Researcher: The target is bacterial inosine-5'-monophosphate dehydrogenase: MHVSEIMTRDVHLVTPNDSIRDVARQMAENDIGFLPVEDHDRLVGMVTDRDIVVRGVADGLDPQAKVRDVMTTDVKYCFEDEEVDDVARNMGDIQVRRLPVVNRDKRLVGIVSLADAAREQPAAAGTGLKGVTMPGGEHNQSERH

The starting antibody Fv has heavy (HC) and light (LC) chains, each numbered sequentially: VH: QVQLQESGPGLVKPSETLSLTCTVSGFPVNKYDWHWVRQAPGKGLEWLGVINFKGRTYYNTPFTSRLTISVDTSKNQFSLKLSSVTAADTAVYYCARLSEYDPTHWGQGTLVTVSS VL: EIVLTQSPDFQSVTPKEKVTITCRASQSVGNNLHWYQQKPDQSPKLLIKHASTLVSGIPSRFSGSGSGTDFTLTINSLEAEDAATYYCQQTLLTPRTFGQGTKLEIK

Predicted structure:
């Protein structure tokens, strides 16, 4: 089963030049805690509500500060043609509950969640959930090989 | 097996439009990103632009007013038009699939000379 | 736009020696830096992707290292067939950009 079969295709996006205030508002309005950041239709970063608090507000940034000033550029992602159980295991290893999904040109095509993987692959998702709930894992790969 | 082949006139007069076509074999042209890259004689590689799988184009800054990249799905081709050419546009032109994850594929390149 | 500066522009080298080519980016590109080889009258050939990943079919004497702004291509025990021009390329931001090239010739 490929990720493309279970991923969410309607993805909210932001750009590096959007303000953290507008992004926080979008997060609140759509009840979402993270957003992919794109540049010319390519995935270049991620921003979370925690990033805005910890790297923005805590560092005294103005609400008009740009997403690029708080975003994570070491982006974790998976490919739409990867197997769901492989991706679920990787999500546990890198301690994330949601991943951007890209094609082989690094164009964003969806988002996959660990919850979606749990419904389709309970054994692999069980391993992933255990990894995500453990303290302080250090995984430095967005693509497990 | 993916293969890319450039075609078009090898000689273009100044101020006219340079027009090239890349014929794609092995993959549907409307499913992937496709690039144009050029190389002036004795010079380095210069990225010109891309057309993505949805048909959206992005051009290198010096070319935004003169460059058009398009797709013809019925012929499985993508094309380049560069208007108002000068001698500085004399180069070998490559079409390419430049995936960072799948194998890269380049056409063999075609020399276009801009001369009166 | 991200500018890539290679060093040296040209190097005359002896077979079996170790050769090092550098590429410096004007801003961080993470690991989104790739190395191409181009021989006269040929299309570019990808050697190294994502700073250090050797492309399938490329000889193991080629290696890449670095991250962020400073990158190195190494040819460990140069062979005559390695005479070519080498380019770095970044793919983090649009437009994609290439270094100016490094030409290697055999003494």
């Amino acid at each position: 089963m490929h990720v493309s079969e279970i991923m969410t295709r309607d993805v909210h996006l932001v750009t590096p030049n959007d303000s953290i205030r507008d992004v926080a508002r979008q997060m609140a309005e759509n009840d979402i805690g993270f957003l992919p950041v794109e540049d010319h239709d390519r995935l270049v970063g991620m921003v979370t509500d925690r990033d805005i608090v910890v790297r923005g507000v805590a560092d005294g940034l103005d609400p008009q500060a740009k997403v690029r000033d708080v975003m994570t550029t070491d982006v974790k992602y998976c490919f739409e043609d990867e197997e769901v159980d492989d991706v679920a295991r990787n999500m546990g290893d890198i301690q994330v509950r949601r991943l951007p999904v890209v094609n082989r040109d690094k164009r964003l095509v969806g988002i996959v969640s660990l919850a979606d993987a749990a419904r389709e692959q309970p054994a692999a998702a069980g391993t992933g959930l255990k990894g995500v709930t453990m303290p302080g894992g250090e995984h430095n790969q967005s693509e497990r090989h | 097996q993916v293969q890319l082949q450039e075609s078009g006139p090898g000689l273009v007069k100044p101020s006219e439009t340079l027009s090239l076509t890349c014929t794609v074999s092995g993959f549907p042209v409307n499913k992937y990103d496709w690039h144009w890259v050029r190389q002036a004689p004795g010079k380095g590689l210069e990225w010109l632009g891309v057309i993505n799988f949805k048909g959206r184009t992005y051009y290198n800054t010096p070319f935004t007013s003169r460059l058009t990249i398009s797709v013809d799905t019925s012929k499985n081709q993508f094309s380049l038009k560069l208007s108002s050419v000068t001698a500085a546009d004399t180069a070998v032109y490559y079409c390419a699939r430049l995936s960072e994850y799948d194998p890269t594929h380049w056409g063999q390149g075609t020399l276009v000379t801009v001369s009166s | 736009e991200i500018v890539l500066t290679q060093s040296p522009d040209f190097q005359s080298v002896t077979p079996k020696e170790k050769v090092t080519i550098t590429c410096r980016a004007s801003q961080s590109v993470g690991n989104n830096l790739h190395w191409y080889q181009q021989k006269p009258d040929q299309s570019p050939k990808l050697l190294i992707k994502h700073a250090s990943t050797l492309v399938s079919g490329i000889p193991s004497r080629f290696s890449g290292s670095g991250s962020g702004t400073d990158f190195t291509l190494t040819i460990n025990s140069l062979e005559a067939e390695d005479a070519a021009t080498y380019y770095c390329q970044q793919t983090l931001l649009t437009p994609r950009t290439f270094g100016q090239g490094t030409k290697l010739e055999i003494k």

Modeller: All structures and substitution effects here are computed predictions, not measurements.

Researcher: HC D33 forms a salt bridge with target R107 and rests against target D105, making a backbone hydrogen bond despite their like charges. What does HC D33L do to complex formation?

Modeller: Complex formation is predicted to be strongly disfavoured, and no reliable pose emerges. Leucine probably suits this charged patch poorly because it replaces a carboxylate with hydrocarbon.

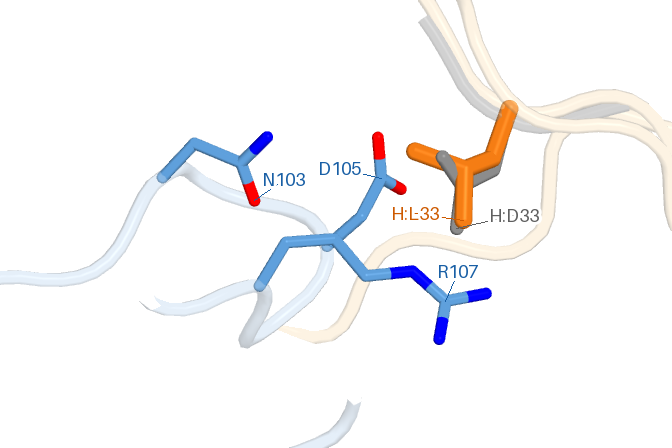
HC D33L overlaid on the parent pose, with the old side chain gray, the new one orange, and target N103, D105 and R107 blue. These views use one predicted model apiece and draw its polar contacts as dashes; only those that persist from model to model count as bonds in the text.

Researcher: Would HC D33W, at that same site, tighten or loosen the grip?

Modeller: Loosen it greatly, the prediction says, leaving the binder's placement uncertain. A bulky, uncharged indole may be hard to accommodate among these polar residues.

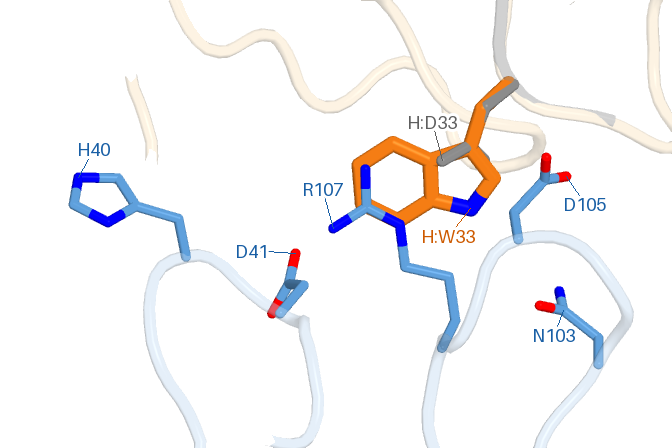
HC D33W overlaid on the parent pose, near target H40, D41, D105 and R107.

Researcher: HC Y58 lies against target H40 and D41 and hydrogen-bonds to the latter. What is the expected effect of HC Y58T?

Modeller: It is expected to diminish binding sharply. There is no dependable pose, but threonine is probably too short to replace the ring's packing or reach the same partner.

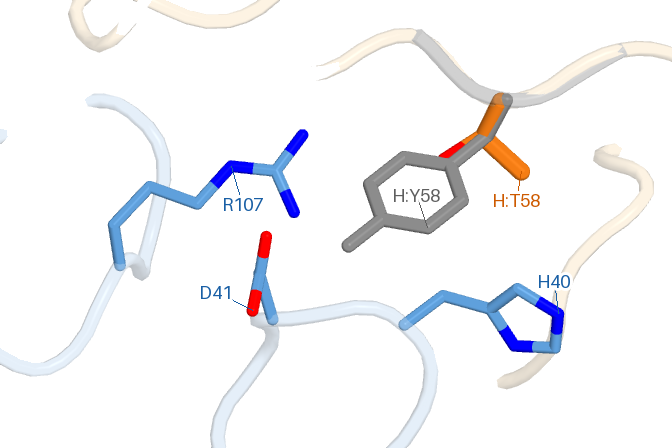
HC Y58T overlaid on the parent pose, near target H40, D41 and R107.

Researcher: HC S99 hydrogen-bonds to the backbone of target R104. Would you expect HC S99N to help engagement?

Modeller: No, it should hinder engagement severely, and the modelled arrangement is unresolved. Asparagine can also hydrogen-bond, but may be too large so near the target's backbone.

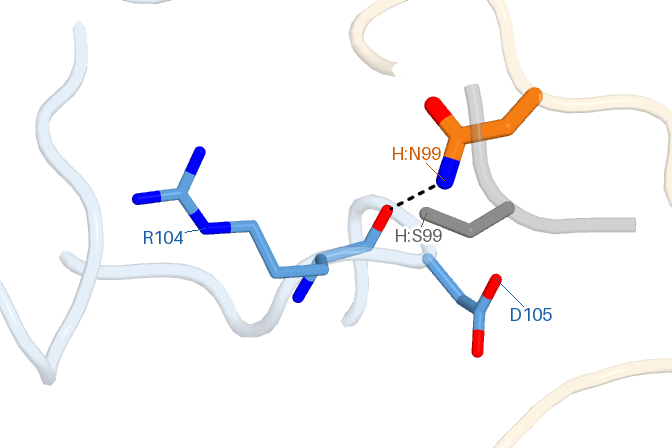
HC S99N with target R104 and D105.

Researcher: HC D33E lengthens the acid beside target D105 and R107. Does the modelled complex tighten or loosen?

Modeller: The modelled complex loosens. Glutamate keeps the same contacts, including the salt bridge, so they do not explain the decline.

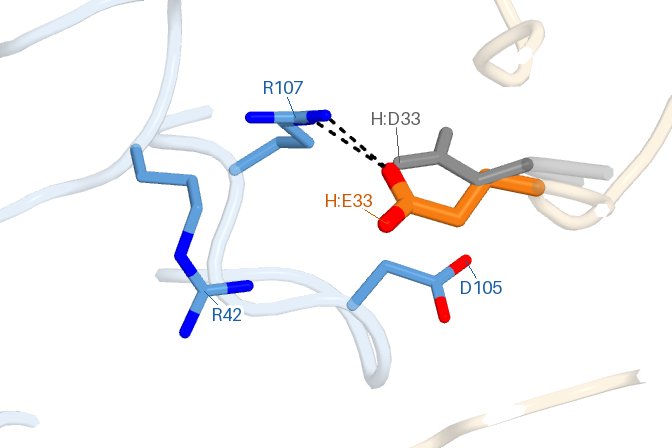
HC D33E with target R42, D105 and R107.

Researcher: HC Y101 hydrogen-bonds to target Y77 and nestles against target Y77, F79, R104 and K106. Does HC Y101D make the binder less sticky?

Modeller: No, it is predicted to become stickier, and this variant becomes the parent sequence. Aspartate keeps the hydrogen bond and the packing with target Y77 and F79, but gives up the other two contacts. HC D33 also loses its salt bridge to target R107. The gain may come from placing negative charge near the basic target R104 and K106.

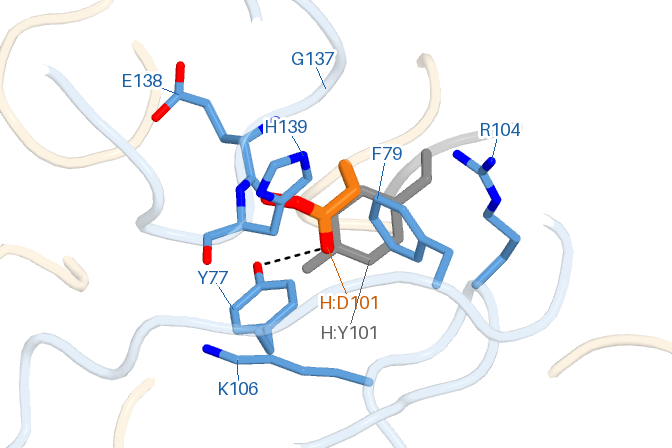
HC Y101D with target Y77, F79, R104 and K106.

Researcher: In this parent sequence, HC D33 still contacts target D105. How does HC D33E affect complex formation now?

Modeller: It is predicted to be disfavoured. The contacts with target D105 persist and HC K54 now meets target R107, but HC S99 and HC D102 lose their hydrogen bond and packing, respectively, with target R104. The extra methylene may nudge the neighbouring loop out of place.

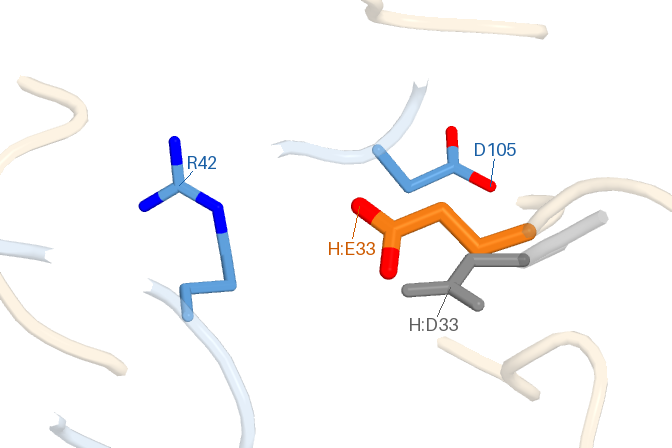
HC D33E with target R42 and D105.

Researcher: Would HC S99Y, replacing the serine bonded to the backbone of target R104, tighten or loosen the grip?

Modeller: The predicted grip is far looser, with no trustworthy pose. Tyrosine retains a hydroxyl, but carries it on a large ring that probably cannot fit here.

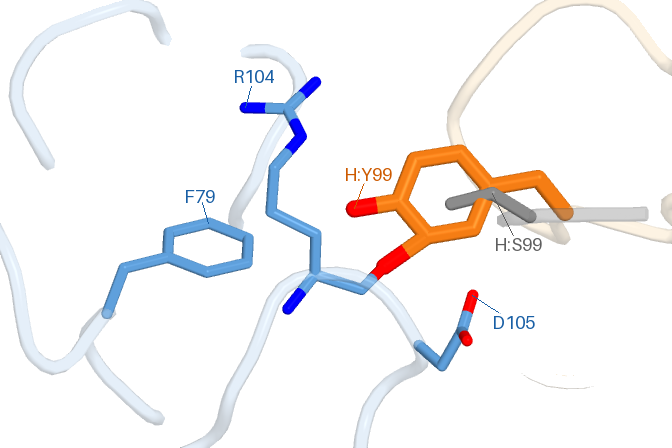
HC S99Y with target F79, R104 and D105.

Researcher: LC H50 has no consistent contact with the target. What effect do you expect from LC H50N?

Modeller: Binding is expected to diminish greatly. Asparagine just grazes target E143, while HC E100 loses a salt bridge to target K106 and HC D101 stops packing against target Y77. The histidine may therefore support the HC CDR3 loop indirectly.

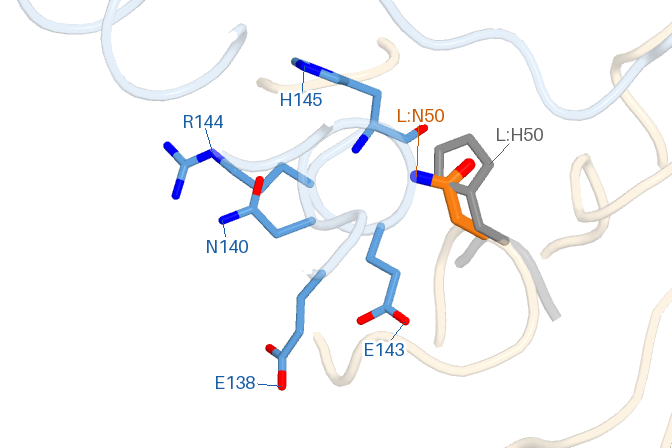
LC H50N with target E138, N140, E143, R144 and H145.

Researcher: HC Y58L replaces the tyrosine contacting target H40 and D41. Should that help engagement?

Modeller: No, predicted engagement suffers badly, and no clear binding mode remains. Leucine is hydrophobic, but lacks the flat ring and hydroxyl that this site seems to use.

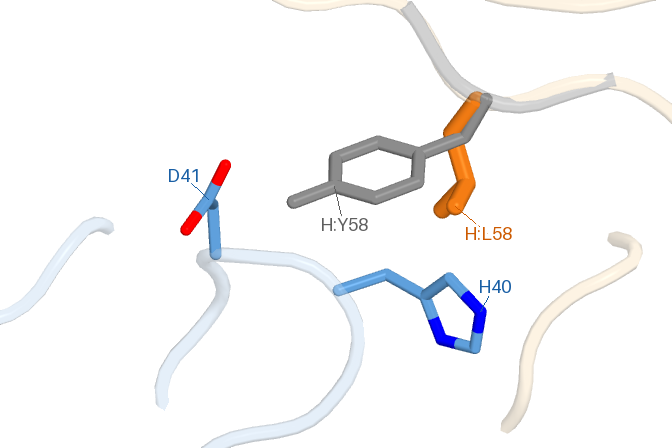
HC Y58L overlaid on the parent pose, near target H40 and D41.

Researcher: HC D33K reverses the charge next to target D105. Does that tighten or loosen the complex?

Modeller: It loosens the modelled complex greatly, leaving the pose undetermined. Removing a like-charge pairing sounds attractive, but lysine is long and might be repelled by nearby target R42.

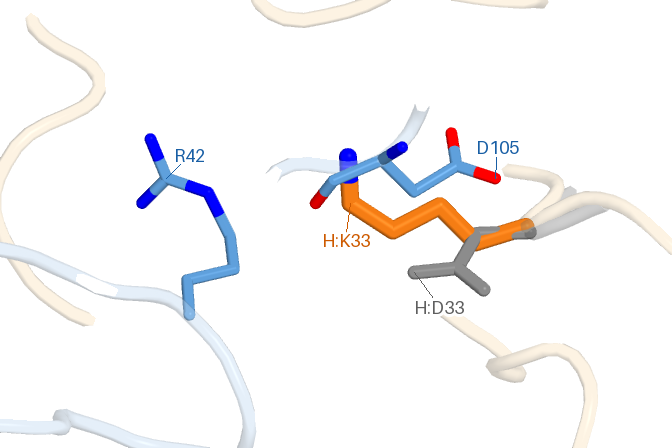
HC D33K overlaid on the parent pose, near target R42 and D105.

Researcher: HC Y32 only brushes target R104 and D105. Is the HC Y32T variant less sticky?

Modeller: Yes, far less sticky in the prediction, with no reliable placement. Such light contacts do not explain this; the ring may help shape its own loop.

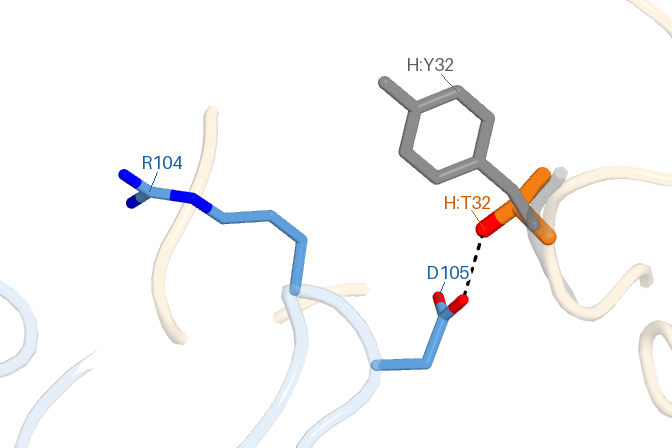
HC Y32T with target R104 and D105.

Researcher: LC T94 makes a backbone hydrogen bond with target D39 and leans on target H40. What is the outlook for complex formation with LC T94R?

Modeller: It is predicted to be strongly disfavoured, and the new contacts are uncertain. Although acidic target residues lie nearby, arginine may be too large to preserve the close backbone approach.

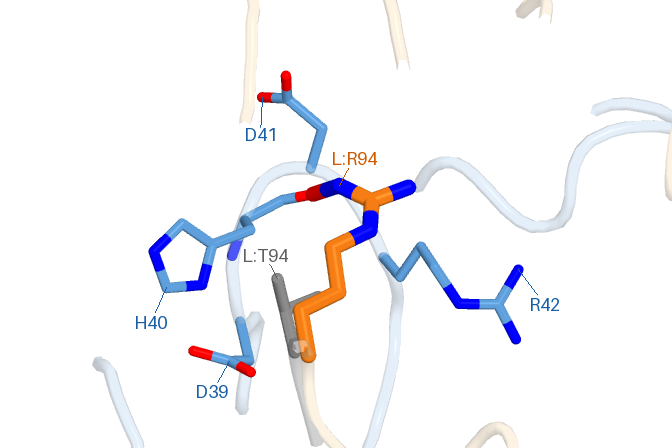
LC T94R with target D39, H40, D41 and R42.

Researcher: HC R56 forms a salt bridge with target D41 in the parent sequence. Would HC R56H tighten or loosen the grip?

Modeller: Loosen it drastically, according to the prediction, which yields no convincing pose. Histidine is shorter and mostly neutral, so it probably cannot sustain that bridge.

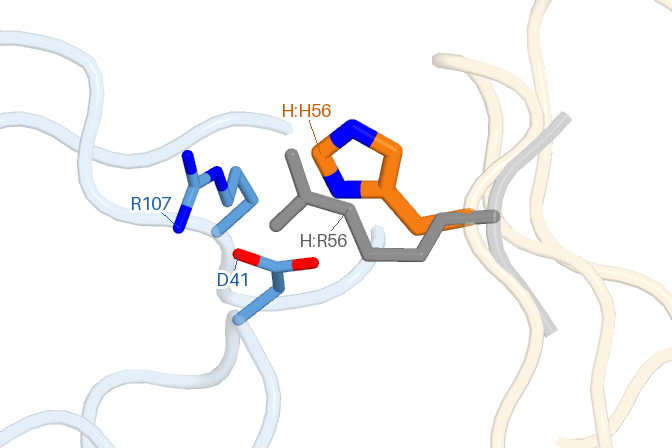
HC R56H with target D41 and R107.

Researcher: HC F53 rests against target R107. What is the expected effect of HC F53I?

Modeller: It is expected to enhance binding, and joins HC Y101D in the parent sequence. Isoleucine only skims target N103 and R107, so the contacts offer no clear explanation. A smaller side chain might let the surrounding interface settle better.

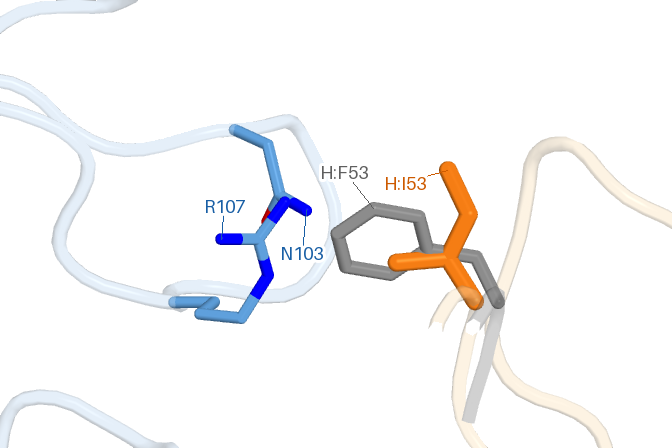
HC F53I with target N103 and R107.

Researcher: HC S99 still bonds to the backbone of target R104. Would HC S99D help engagement?

Modeller: No, it is predicted to hinder engagement greatly, with no settled pose. Aspartate is larger than serine and cannot donate a side-chain hydrogen bond, which may outweigh any attraction to the arginine.

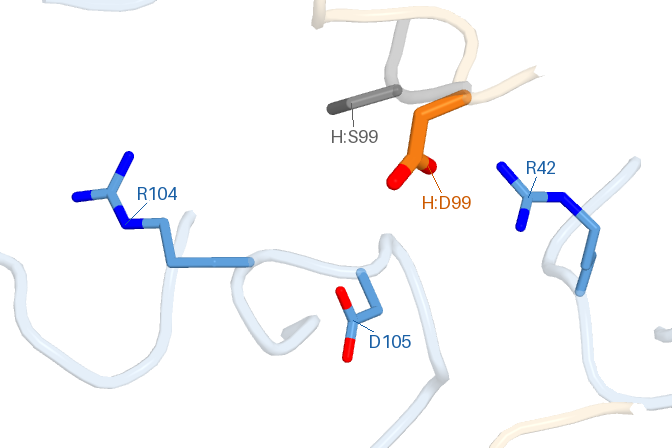
HC S99D with target R42, R104 and D105.

Researcher: HC D33Q swaps the acid contacting target D105 for a neutral amide. Does the complex tighten or loosen?

Modeller: The modelled complex becomes far looser and the binder shifts. Glutamine hydrogen-bonds to the backbone of target R104, while HC S99 loses its bond there. The HC N52 hydrogen bond to target D41 and the HC R97 salt bridge to target D105 also disappear. Since glutamate costs less, both short length and negative charge probably matter here.

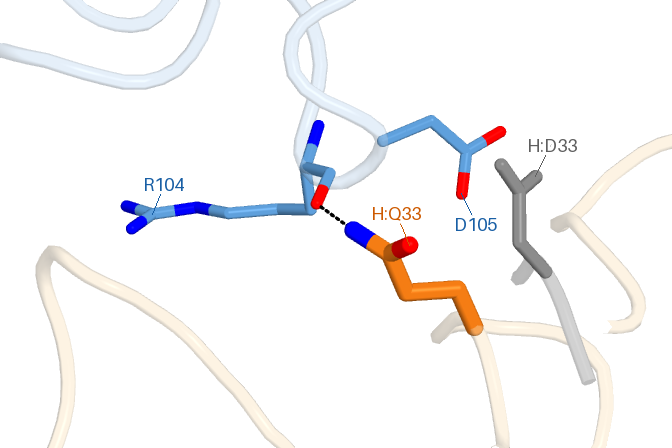
HC D33Q with target R104 and D105.

Researcher: Which design is best overall?

Modeller: HC F53I+Y101D is predicted to bind far better than the starting design, with moderate confidence in its interface. Its sequence is: VH: QVQLQESGPGLVKPSETLSLTCTVSGFPVNKYDWHWVRQAPGKGLEWLGVINIKGRTYYNTPFTSRLTISVDTSKNQFSLKLSSVTAADTAVYYCARLSEDDPTHWGQGTLVTVSS VL: EIVLTQSPDFQSVTPKEKVTITCRASQSVGNNLHWYQQKPDQSPKLLIKHASTLVSGIPSRFSGSGSGTDFTLTINSLEAEDAATYYCQQTLLTPRTFGQGTKLEIK

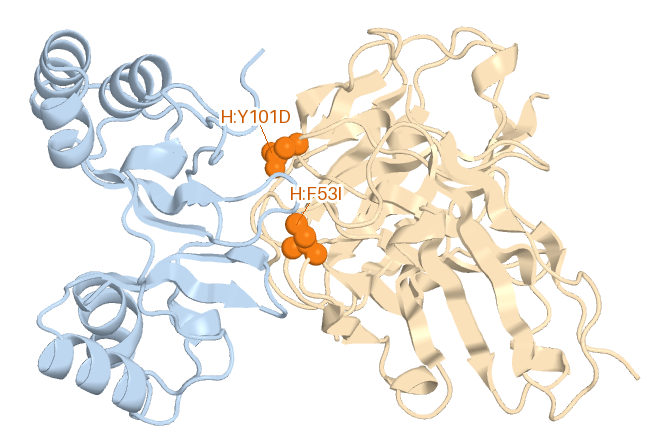
The whole final complex, with the target pale blue, the binder pale orange and the HC F53I+Y101D side chains as orange spheres.

Researcher: What does this target want from a binder?

Modeller: The predictions favour closely fitted polar contacts at two patches. Around target D39 to R42, they favour tyrosine at HC 58 for packing and hydrogen bonding, a long cation at HC 56 and compact threonine at LC 94. HC N52 and LC T91 add hydrogen bonds, with LC L92 and LC L93 packing alongside.

Around target R104 to R107, they favour a short acid at HC 33 and a small hydroxyl at HC 99. Salt bridges join HC R97 to target D105, HC E100 to target R42 and K106, and HC D102 to target R104, though no substitution tests those positions directly. Aspartate is preferred to tyrosine at HC 101, facing target Y77 and F79, and isoleucine to phenylalanine at HC 53.

The predictions argue against enlarging HC D33, HC S99 or LC T94, even to match a nearby charge, and against shortening HC R56 or HC Y58. They also favour keeping HC Y32 and LC H50, however little those residues touch the target.